# Tuning a minibinder against Bathycoccaceae profilin

The target was profilin from Bathycoccaceae.

Target sequence: MSGWDAMIESLSVIAVPDGDAAALSACCIADHAGNVWGQSAQFPGFNADEARALMALFADPIERASEGITIGGSRYVFLNGGDDYGVVRGKRGAQHGVVIKKTKTAFVIGIHGDNLETRQVSAHVEQFGDYLASQGM

Starting binder: DENRVEHIERLVERLVQKPDTKISVDEFKEIAKHNLEYIEEDFPGFSSEDSRRFRRFFRRQLEEFEERERERERRRRRRRR

A model of the two together, with the target as the first chain:
């Protein structure tokens, strides 16, 4: 198992109340150019065009919010976020969401279904990004 | 945090005012709901007066967004004539 495979395994599972765990639907760690360092089996993809749009959204969320967040060709409605937050959050329909933490070198991407609230995913993904930042990333 | 609250207010206002927004009424409601919850839950010390102010703000923005969508629907029907 590569170091990124172990990282993806750790990112995929979130502790939830009552000592239980829940799984992300998909997750990925990539650089800011869209090069994927690791991904879960169900991750839909991430490419250079999507990375470029995501960087632009982080930089000017107010102007770009209506464009949404596109990951793997799927569009999520932008909820909030930007560089001042270090994170962006999106929803697709009532039951699917995405949280993306930006570090100096990476995007940490978590996609979830209705088994998790976006707030729970955000706490987990942000902590994971903070860990990467502590390692220089 | 007061800067994040102001940022969210500006975000919502821009969504309402921007022509050709690709956000449906239902999607706007989700944006409003999520951000109200975010402000109320993640900013301890947020007074009940502040909460009422934000609820009034989001209600006004939703009403304006819905009116804009009704106007866009009326214009589409006229163009199909």
């Amino acid at each position: 198992m590569s170091g990124w495979d172990a990282m993806i395994e750790s990112l995929s599972v979130i502790a939830v109340p009552d000592g239980d765990a829940a799984a992300l639907s998909a997750c990925c760690i990539a650089d800011h150019a869209g090069n994927v360092w690791g991904q879960s089996a169900q991750f839909p993809g991430f490419n250079a065009d999507e990375a470029r749009a995501l960087m632009a959204l982080f930089a000017d969320p107010i102007e770009r919010a209506s464009e949404g967040i596109t990951i793997g060709g799927s569009r999520y409605v932008f909820l909030n976020g930007g560089d001042d937050y270090g994170v962006v959050r999106g929803k697709r329909g009532a039951q699917h969401g995405v949280v993306i933490k930006k570090t100096k070198t990476a995007f940490v991407i978590g996609i979830h279904g209705d088994n998790l609230e976006t707030r729970q995913v955000s706490a987990h993904v942000e902590q994971f990004g903070d860990y990467l930042a502590s390692q220089g990333m | 945090d007061e800067n994040r609250v102001e940022h969210i207010e500006r975000l919502v206002e821009r969504l309402v005012q921007k022509p050709d927004t690709k956000i449906s009424v239902d999607e706007f409601k989700e944006i409003a709901k999520h951000n109200l919850e975010y402000i109320e839950e993640d900013f301890p010390g947020f007074s009940s007066e502040d909460s009422r102010r934000f609820r009034r703000f989001f209600r006004r923005q939703l009403e304006e967004f819905e009116e804009r969508e009704r106007e866009r629907e009326r214009r589409r029907r006229r163009r199909r004539r």

All structures and outcomes here were computed, and none was measured experimentally.

## 1. R10F/K18Y

The model suggested that R10F/K18Y left affinity far lower than in the starting design. On the binder's first helix, F10 lay against profilin I62 as the arginine had. In the following loop, K18 had hydrogen-bonded to target S66 and the E63 backbone, whereas Y18 engaged only E63. Binder H7 also lost its hydrogen bond to target Y85. A rigid ring may have bridged those target residues less well than a flexible lysine.

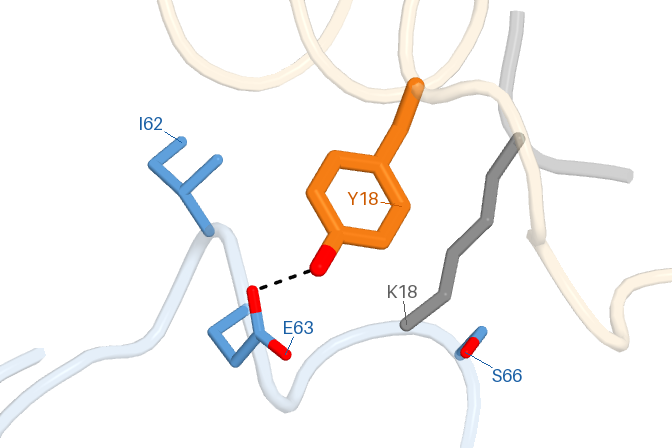
K18Y near target I62, E63 and S66, with the old side chain gray, the new one orange and target residues blue. The close-ups each come from a single predicted structure, whose polar contacts are dashed; the discussion ignores those that don't recur across predictions.

## 2. R4E/L11Y

R4E/L11Y was expected to bind more weakly than the current lead, still the starting design. In helix 1, position 4 traded packing against target Y85 for a salt bridge to R89, but came close to the like charge of target E126. Y11 kept the leucine's contacts with profilin I62 and F78 and reached N80. Binder H7 and R10 both came away from target I62, so the larger ring may have displaced its neighbors.

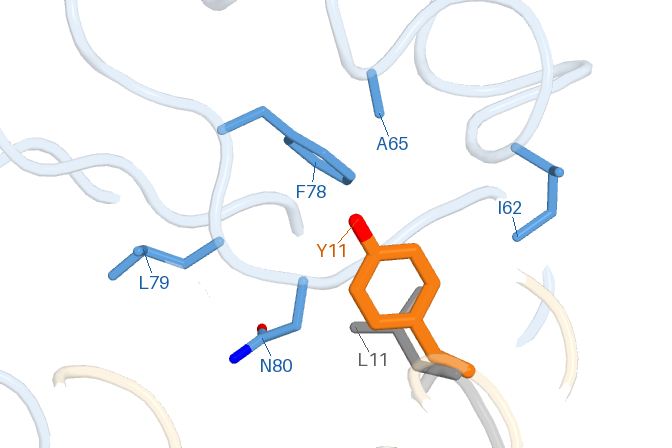
L11Y among target I62, A65, F78, L79 and N80, with the old binder superimposed on the new pose.

## 3. E27D/E30D

E27D/E30D amounted to a predicted setback. Both changes shortened an acidic side chain on binder helix 2 without altering its charge. D27 still rested on target V77, but D30 lost the salt bridge to target K91 and only grazed L79. Binder H34 also exchanged target T118 for K91. Reach therefore seemed to matter along this helix.

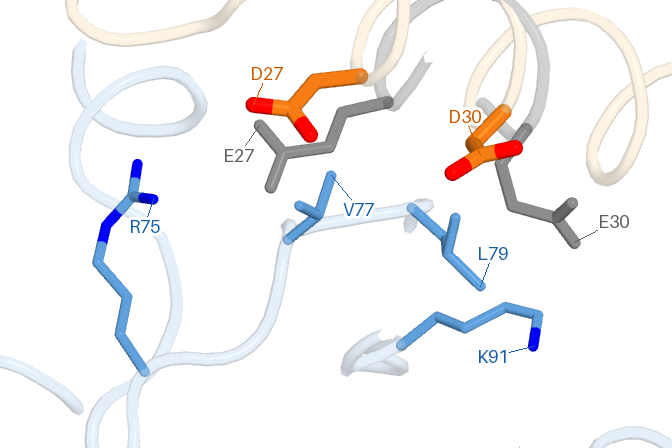
E27D and E30D beside target R75, V77, L79 and K91.

## 4. E27L/I31T

Predicted affinity for E27L/I31T dropped sharply. In the current lead, both of these helix 2 residues had leaned on V77 in a profilin strand. The candidate could not be placed reliably, leaving no new contacts to interpret. Putting a threonine hydroxyl against a nonpolar valine could have been costly, as could removing the charge at binder position 27.

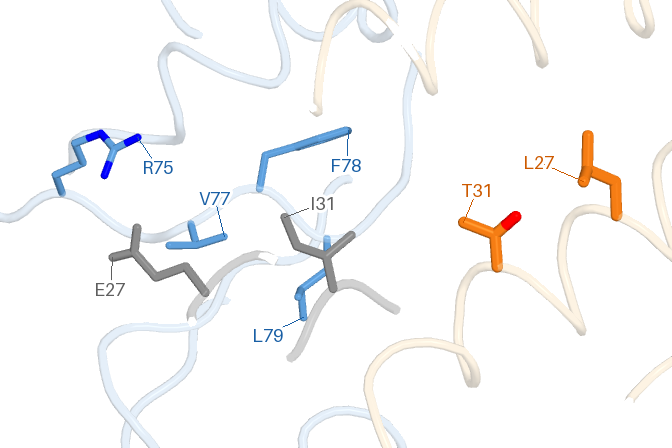
I31T and E27L near target R75, V77, F78 and L79, with the variant superimposed on the earlier pose.

## 5. R4H/L15F

Within the binder's first helix, R4H/L15F was predicted to strongly disfavor binding. Position 4 left target Y85 and hydrogen-bonded to R89. L15 had fitted against target A65 and S66, whereas F15 met I62 and A65. The binder shifted, and its H7 lost packing against target P61 and I62 along with the bond to Y85. The surface that accommodated leucine perhaps had the wrong shape for a flat ring.

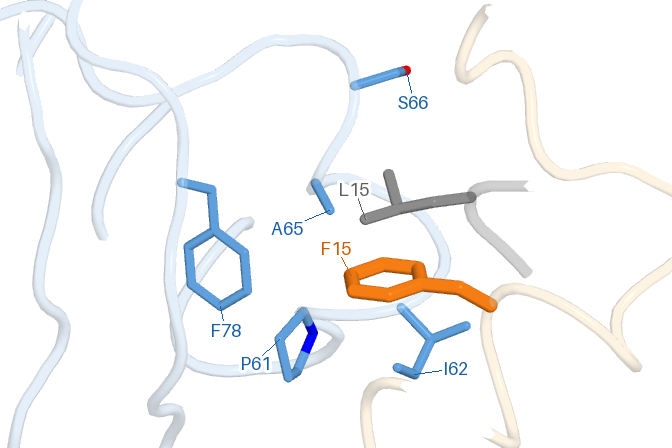
L15F with target P61, I62, A65, S66 and F78.

## 6. L15M/T21I

Set against the current lead, L15M/T21I fell far short in predicted binding. M15 turned from target A65 and S66 toward F78. Loop residue 21 stayed marginal, brushing target S66 as threonine and I62 as isoleucine. The binder moved again, drawing its H7 and R10 off target I62. Together with the previous candidate, this suggested that L15 helped hold helix 1 in register.

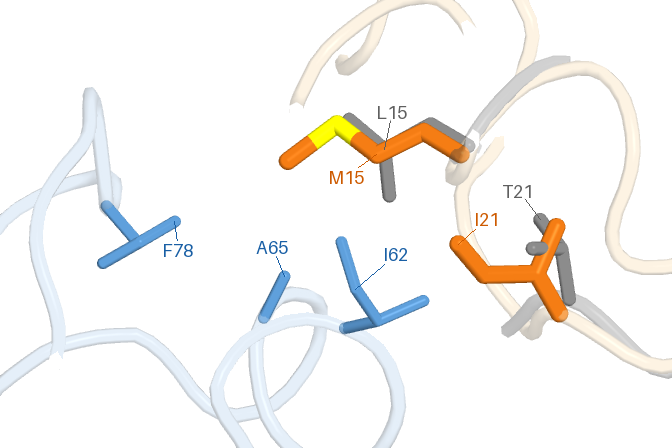
L15M and T21I near target I62, A65 and F78, with the old binder overlaid on the new pose.

## 7. R10Q/R14Q

According to the model, R10Q/R14Q left affinity much lower than before. Both helix 1 arginines had lain against profilin I62, and R14 had also packed against E63 and formed a salt bridge with it. Q10 made no lasting contact, and Q14 retained only target I62. Arginine offers a long nonpolar stem as well as a charge, so the shorter glutamines plausibly left too much of this target helix uncovered.

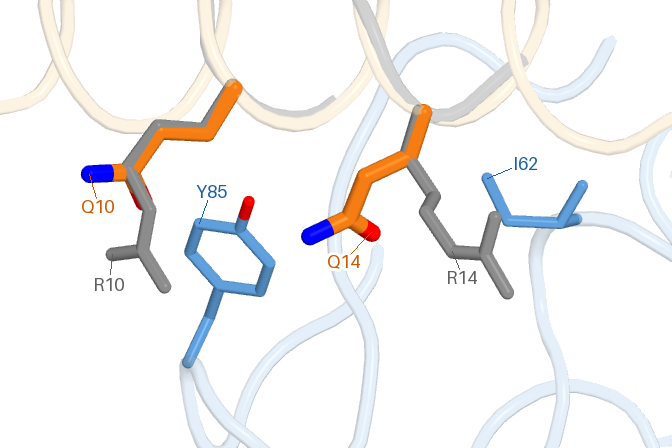
R14Q and R10Q with target I62 and Y85, the old binder overlaid on the new pose.

## 8. R4E/R80G

One would have expected R4E/R80G to bind about as tightly as the current lead, and it was not carried forward. E4 sat against target Y85 as R4 had, while binder position 80, on helix 3, had no stable contact either way. Charge reversal at position 4 thus appeared tolerable. That made L11Y the likelier liability in candidate 2, although E4 had found different partners there.

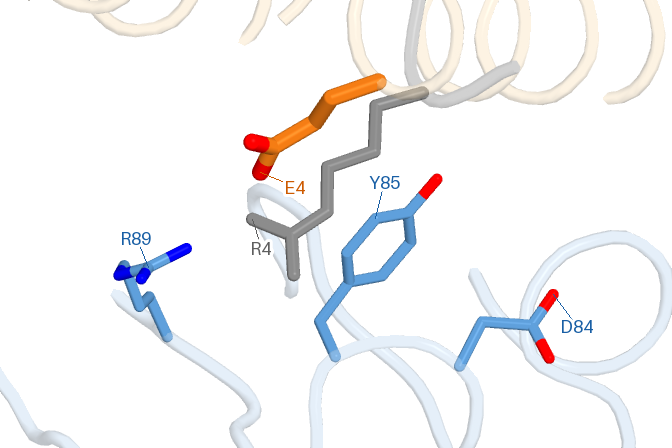
R4E beside target D84, Y85 and R89.

## 9. E30W/N35S

The computed verdict on E30W/N35S was a step backward. On helix 2, W30 gave up the salt bridge to target K91 and lay over G93 and A94 in a profilin loop. N35 had hydrogen-bonded to target N80 and the L79 backbone, but S35 scarcely reached L79. Serine was probably too short to replace the amide, though the tryptophan's share of the loss could not be separated.

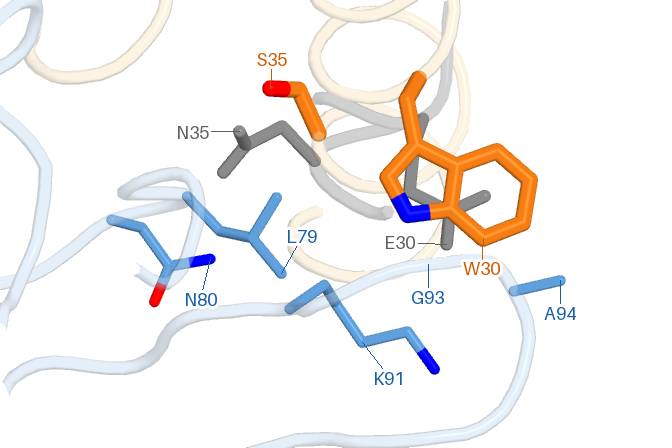
E30W and N35S with target L79, N80, K91, G93 and A94.

## 10. I8T/N35R

Predicted affinity went down steeply for I8T/N35R, and no trustworthy binding arrangement emerged. In the current lead, I8 on helix 1 had only skimmed target Y85, whereas N35 had been hydrogen-bonded to the profilin strand at L79 and N80. A long, charged arginine in place of that compact amide seemed the likelier cause, but there were no new contacts to confirm it.

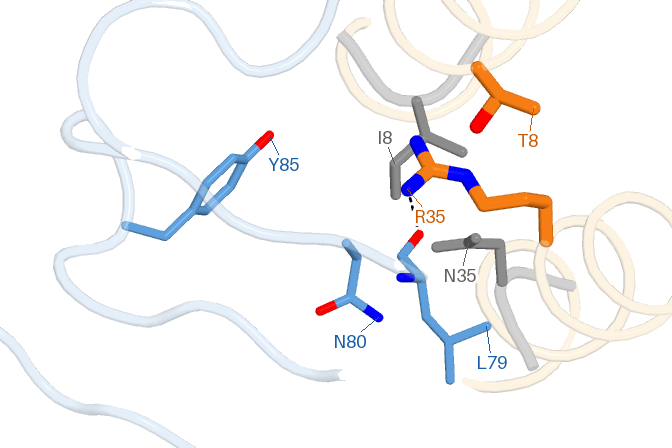
N35R and I8T near target L79, N80 and Y85.

## 11. L11K/K18H

On the binding face, L11K/K18H weighed heavily against modelled binding. This candidate also lacked a dependable placement. L11 on helix 1 had nestled against profilin I62 and F78, a hydrophobic patch where lysine would presumably pay to shed its water. In the binder loop, histidine may also have lacked the reach for K18's hydrogen bonds to target E63 and S66.

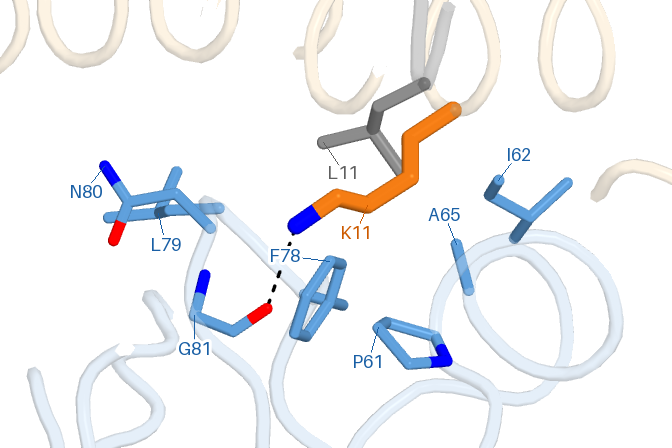
L11K among target P61, I62, A65, F78, L79, N80 and G81.

## 12. H7F/R76E

In predicted binding, H7F/R76E roughly matched the current lead, which stayed in place. On helix 1, F7 kept the histidine's packing against target P61, I62 and Y85 and added N80, but could not hydrogen-bond to Y85. Binder position 76, on helix 3, made no persistent contact before or after. The extra packing may have offset the missing bond, or that bond may have contributed little.

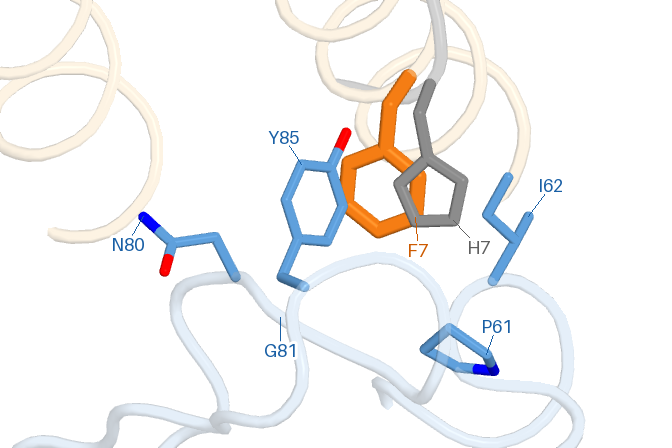
H7F with target P61, I62, N80, G81 and Y85.

## 13. R14K/L15A

The model put affinity far lower after R14K/L15A. K14 preserved the arginine's packing against target I62 and E63, and the salt bridge too. A15, however, no longer held target A65 and S66, and further along helix 1, binder H7 slipped off target I62. The missing leucine bulk was the more plausible explanation, consistent with the other candidates altered at position 15.

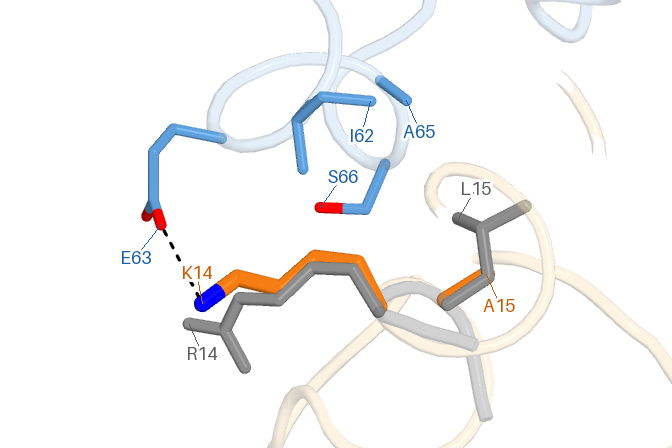
R14K and L15A beside target I62, E63, A65 and S66.

## 14. H7F/I23V

H7F/I23V was expected to bind more tightly than the current lead, and it took over that role. F7 again exchanged the hydrogen bond to target Y85 for added packing against N80, while in the loop V23 touched target S66 as isoleucine had. Binder Y38 gained contact with target N80, and R4 left target Y85. Since H7F had brought no gain alongside R76E, the smaller loop residue may have helped, alone or with F7. Its contacts did not show why.

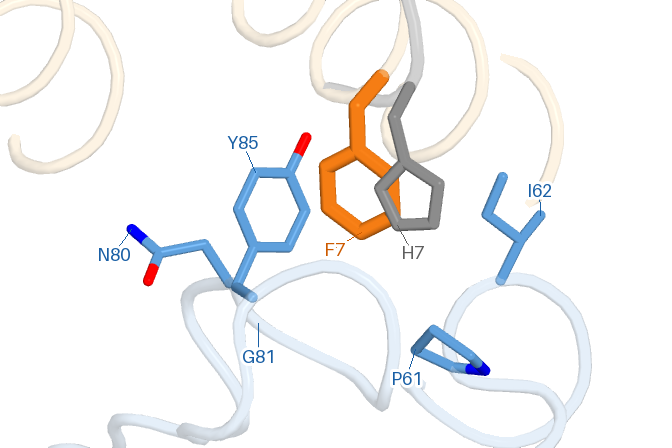
H7F against target P61, I62, N80, G81 and Y85.

## 15. R14H/E30I

Added to H7F/I23V, R14H/E30I was a predicted improvement and became the current lead. On helix 1, H14 gave up the salt bridge to target E63, but packed against I62 and E63 and hydrogen-bonded to the I62 backbone. On helix 2, E30 had by then only brushed target L79 and K91, whereas I30 settled against K91 and G93, plausibly using the lysine's nonpolar stem. Binder K18 also lost its polar links to target E63. Close fit apparently outweighed charge pairing, though neither change was tested alone.

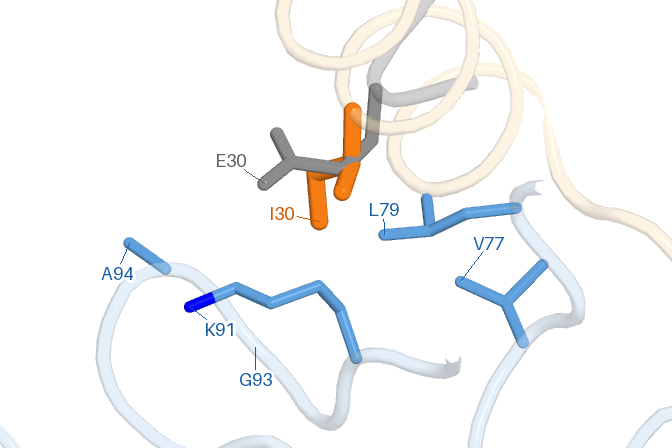
E30I near target V77, L79, K91, G93 and A94.

## 16. I8M/V23L

Predicted affinity for I8M/V23L fell far below that of the current lead. On helix 1, I8 had lightly touched target L79 and N80, and M8 found no steady partner. In the loop, L23 left target S66 and only skimmed R75 and V77. Binder K22 lost its backbone hydrogen bond to target R75, and I30 came off target G93. Leucine, which branches further from the backbone than valine, may have unseated the loop. A restored salt bridge from binder K18 to target E63 did not compensate.

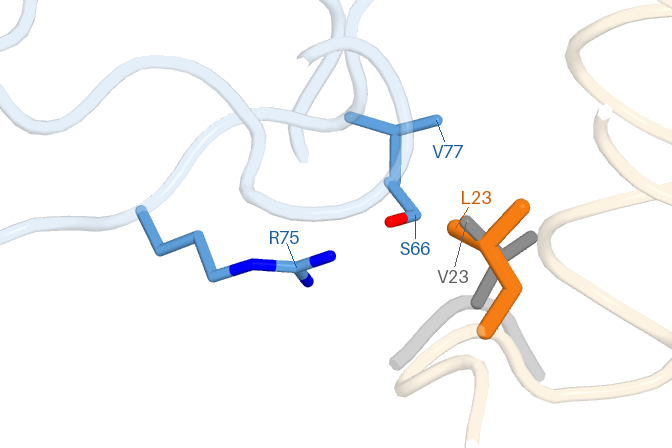
V23L beside target S66, R75 and V77.

## The best design and what the predictions favored

The best design was candidate 15, carrying H7F/R14H/I23V/E30I. It bound better than the start in the model, with a confidently predicted interface.

Final sequence: DENRVEFIERLVEHLVQKPDTKVSVDEFKIIAKHNLEYIEEDFPGFSSEDSRRFRRFFRRQLEEFEERERERERRRRRRRR

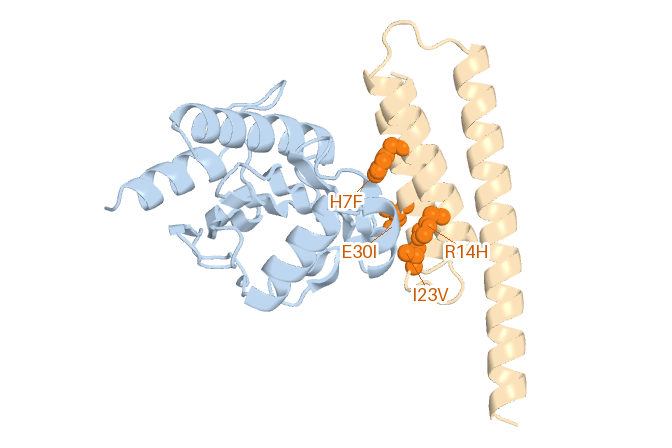
The whole final complex, with the target pale blue, the binder pale orange and side chains that differ from the start as orange spheres.

On binder helix 1, the predictions favored a ring at position 7 against target P61, I62 and Y85, leucine at 11 against target F78, and leucine at 15 against target A65 and S66. Binder R10 and H14 covered target I62, with no need for a salt bridge at position 14. In the loop, the best arrangement had a flexible K18 and a small, beta-branched V23 on target S66.

On helix 2, they favored glutamate at 27 beside target R75 and V77, isoleucine at 30 against target K91 and G93, and isoleucine at 31 on target V77. Binder N35 supplied a compact amide for hydrogen bonds to target L79 and N80, flanked by packing from H34 and Y38. Binder positions 4, 76 and 80 appeared to tolerate losing their positive charge.

Because changes came in pairs, the cautions remained inferences. The predictions argued against replacing the binder's L15 or N35, putting charge or a bulky polar ring at 11, placing rings at 18 or leucine at 23, and making 31 polar. They also disfavored paired glutamines at 10 and 14 and paired aspartates at 27 and 30. Overall, they favored side chains sized to fit profilin's surface while leaving the binder's helices and loop in register.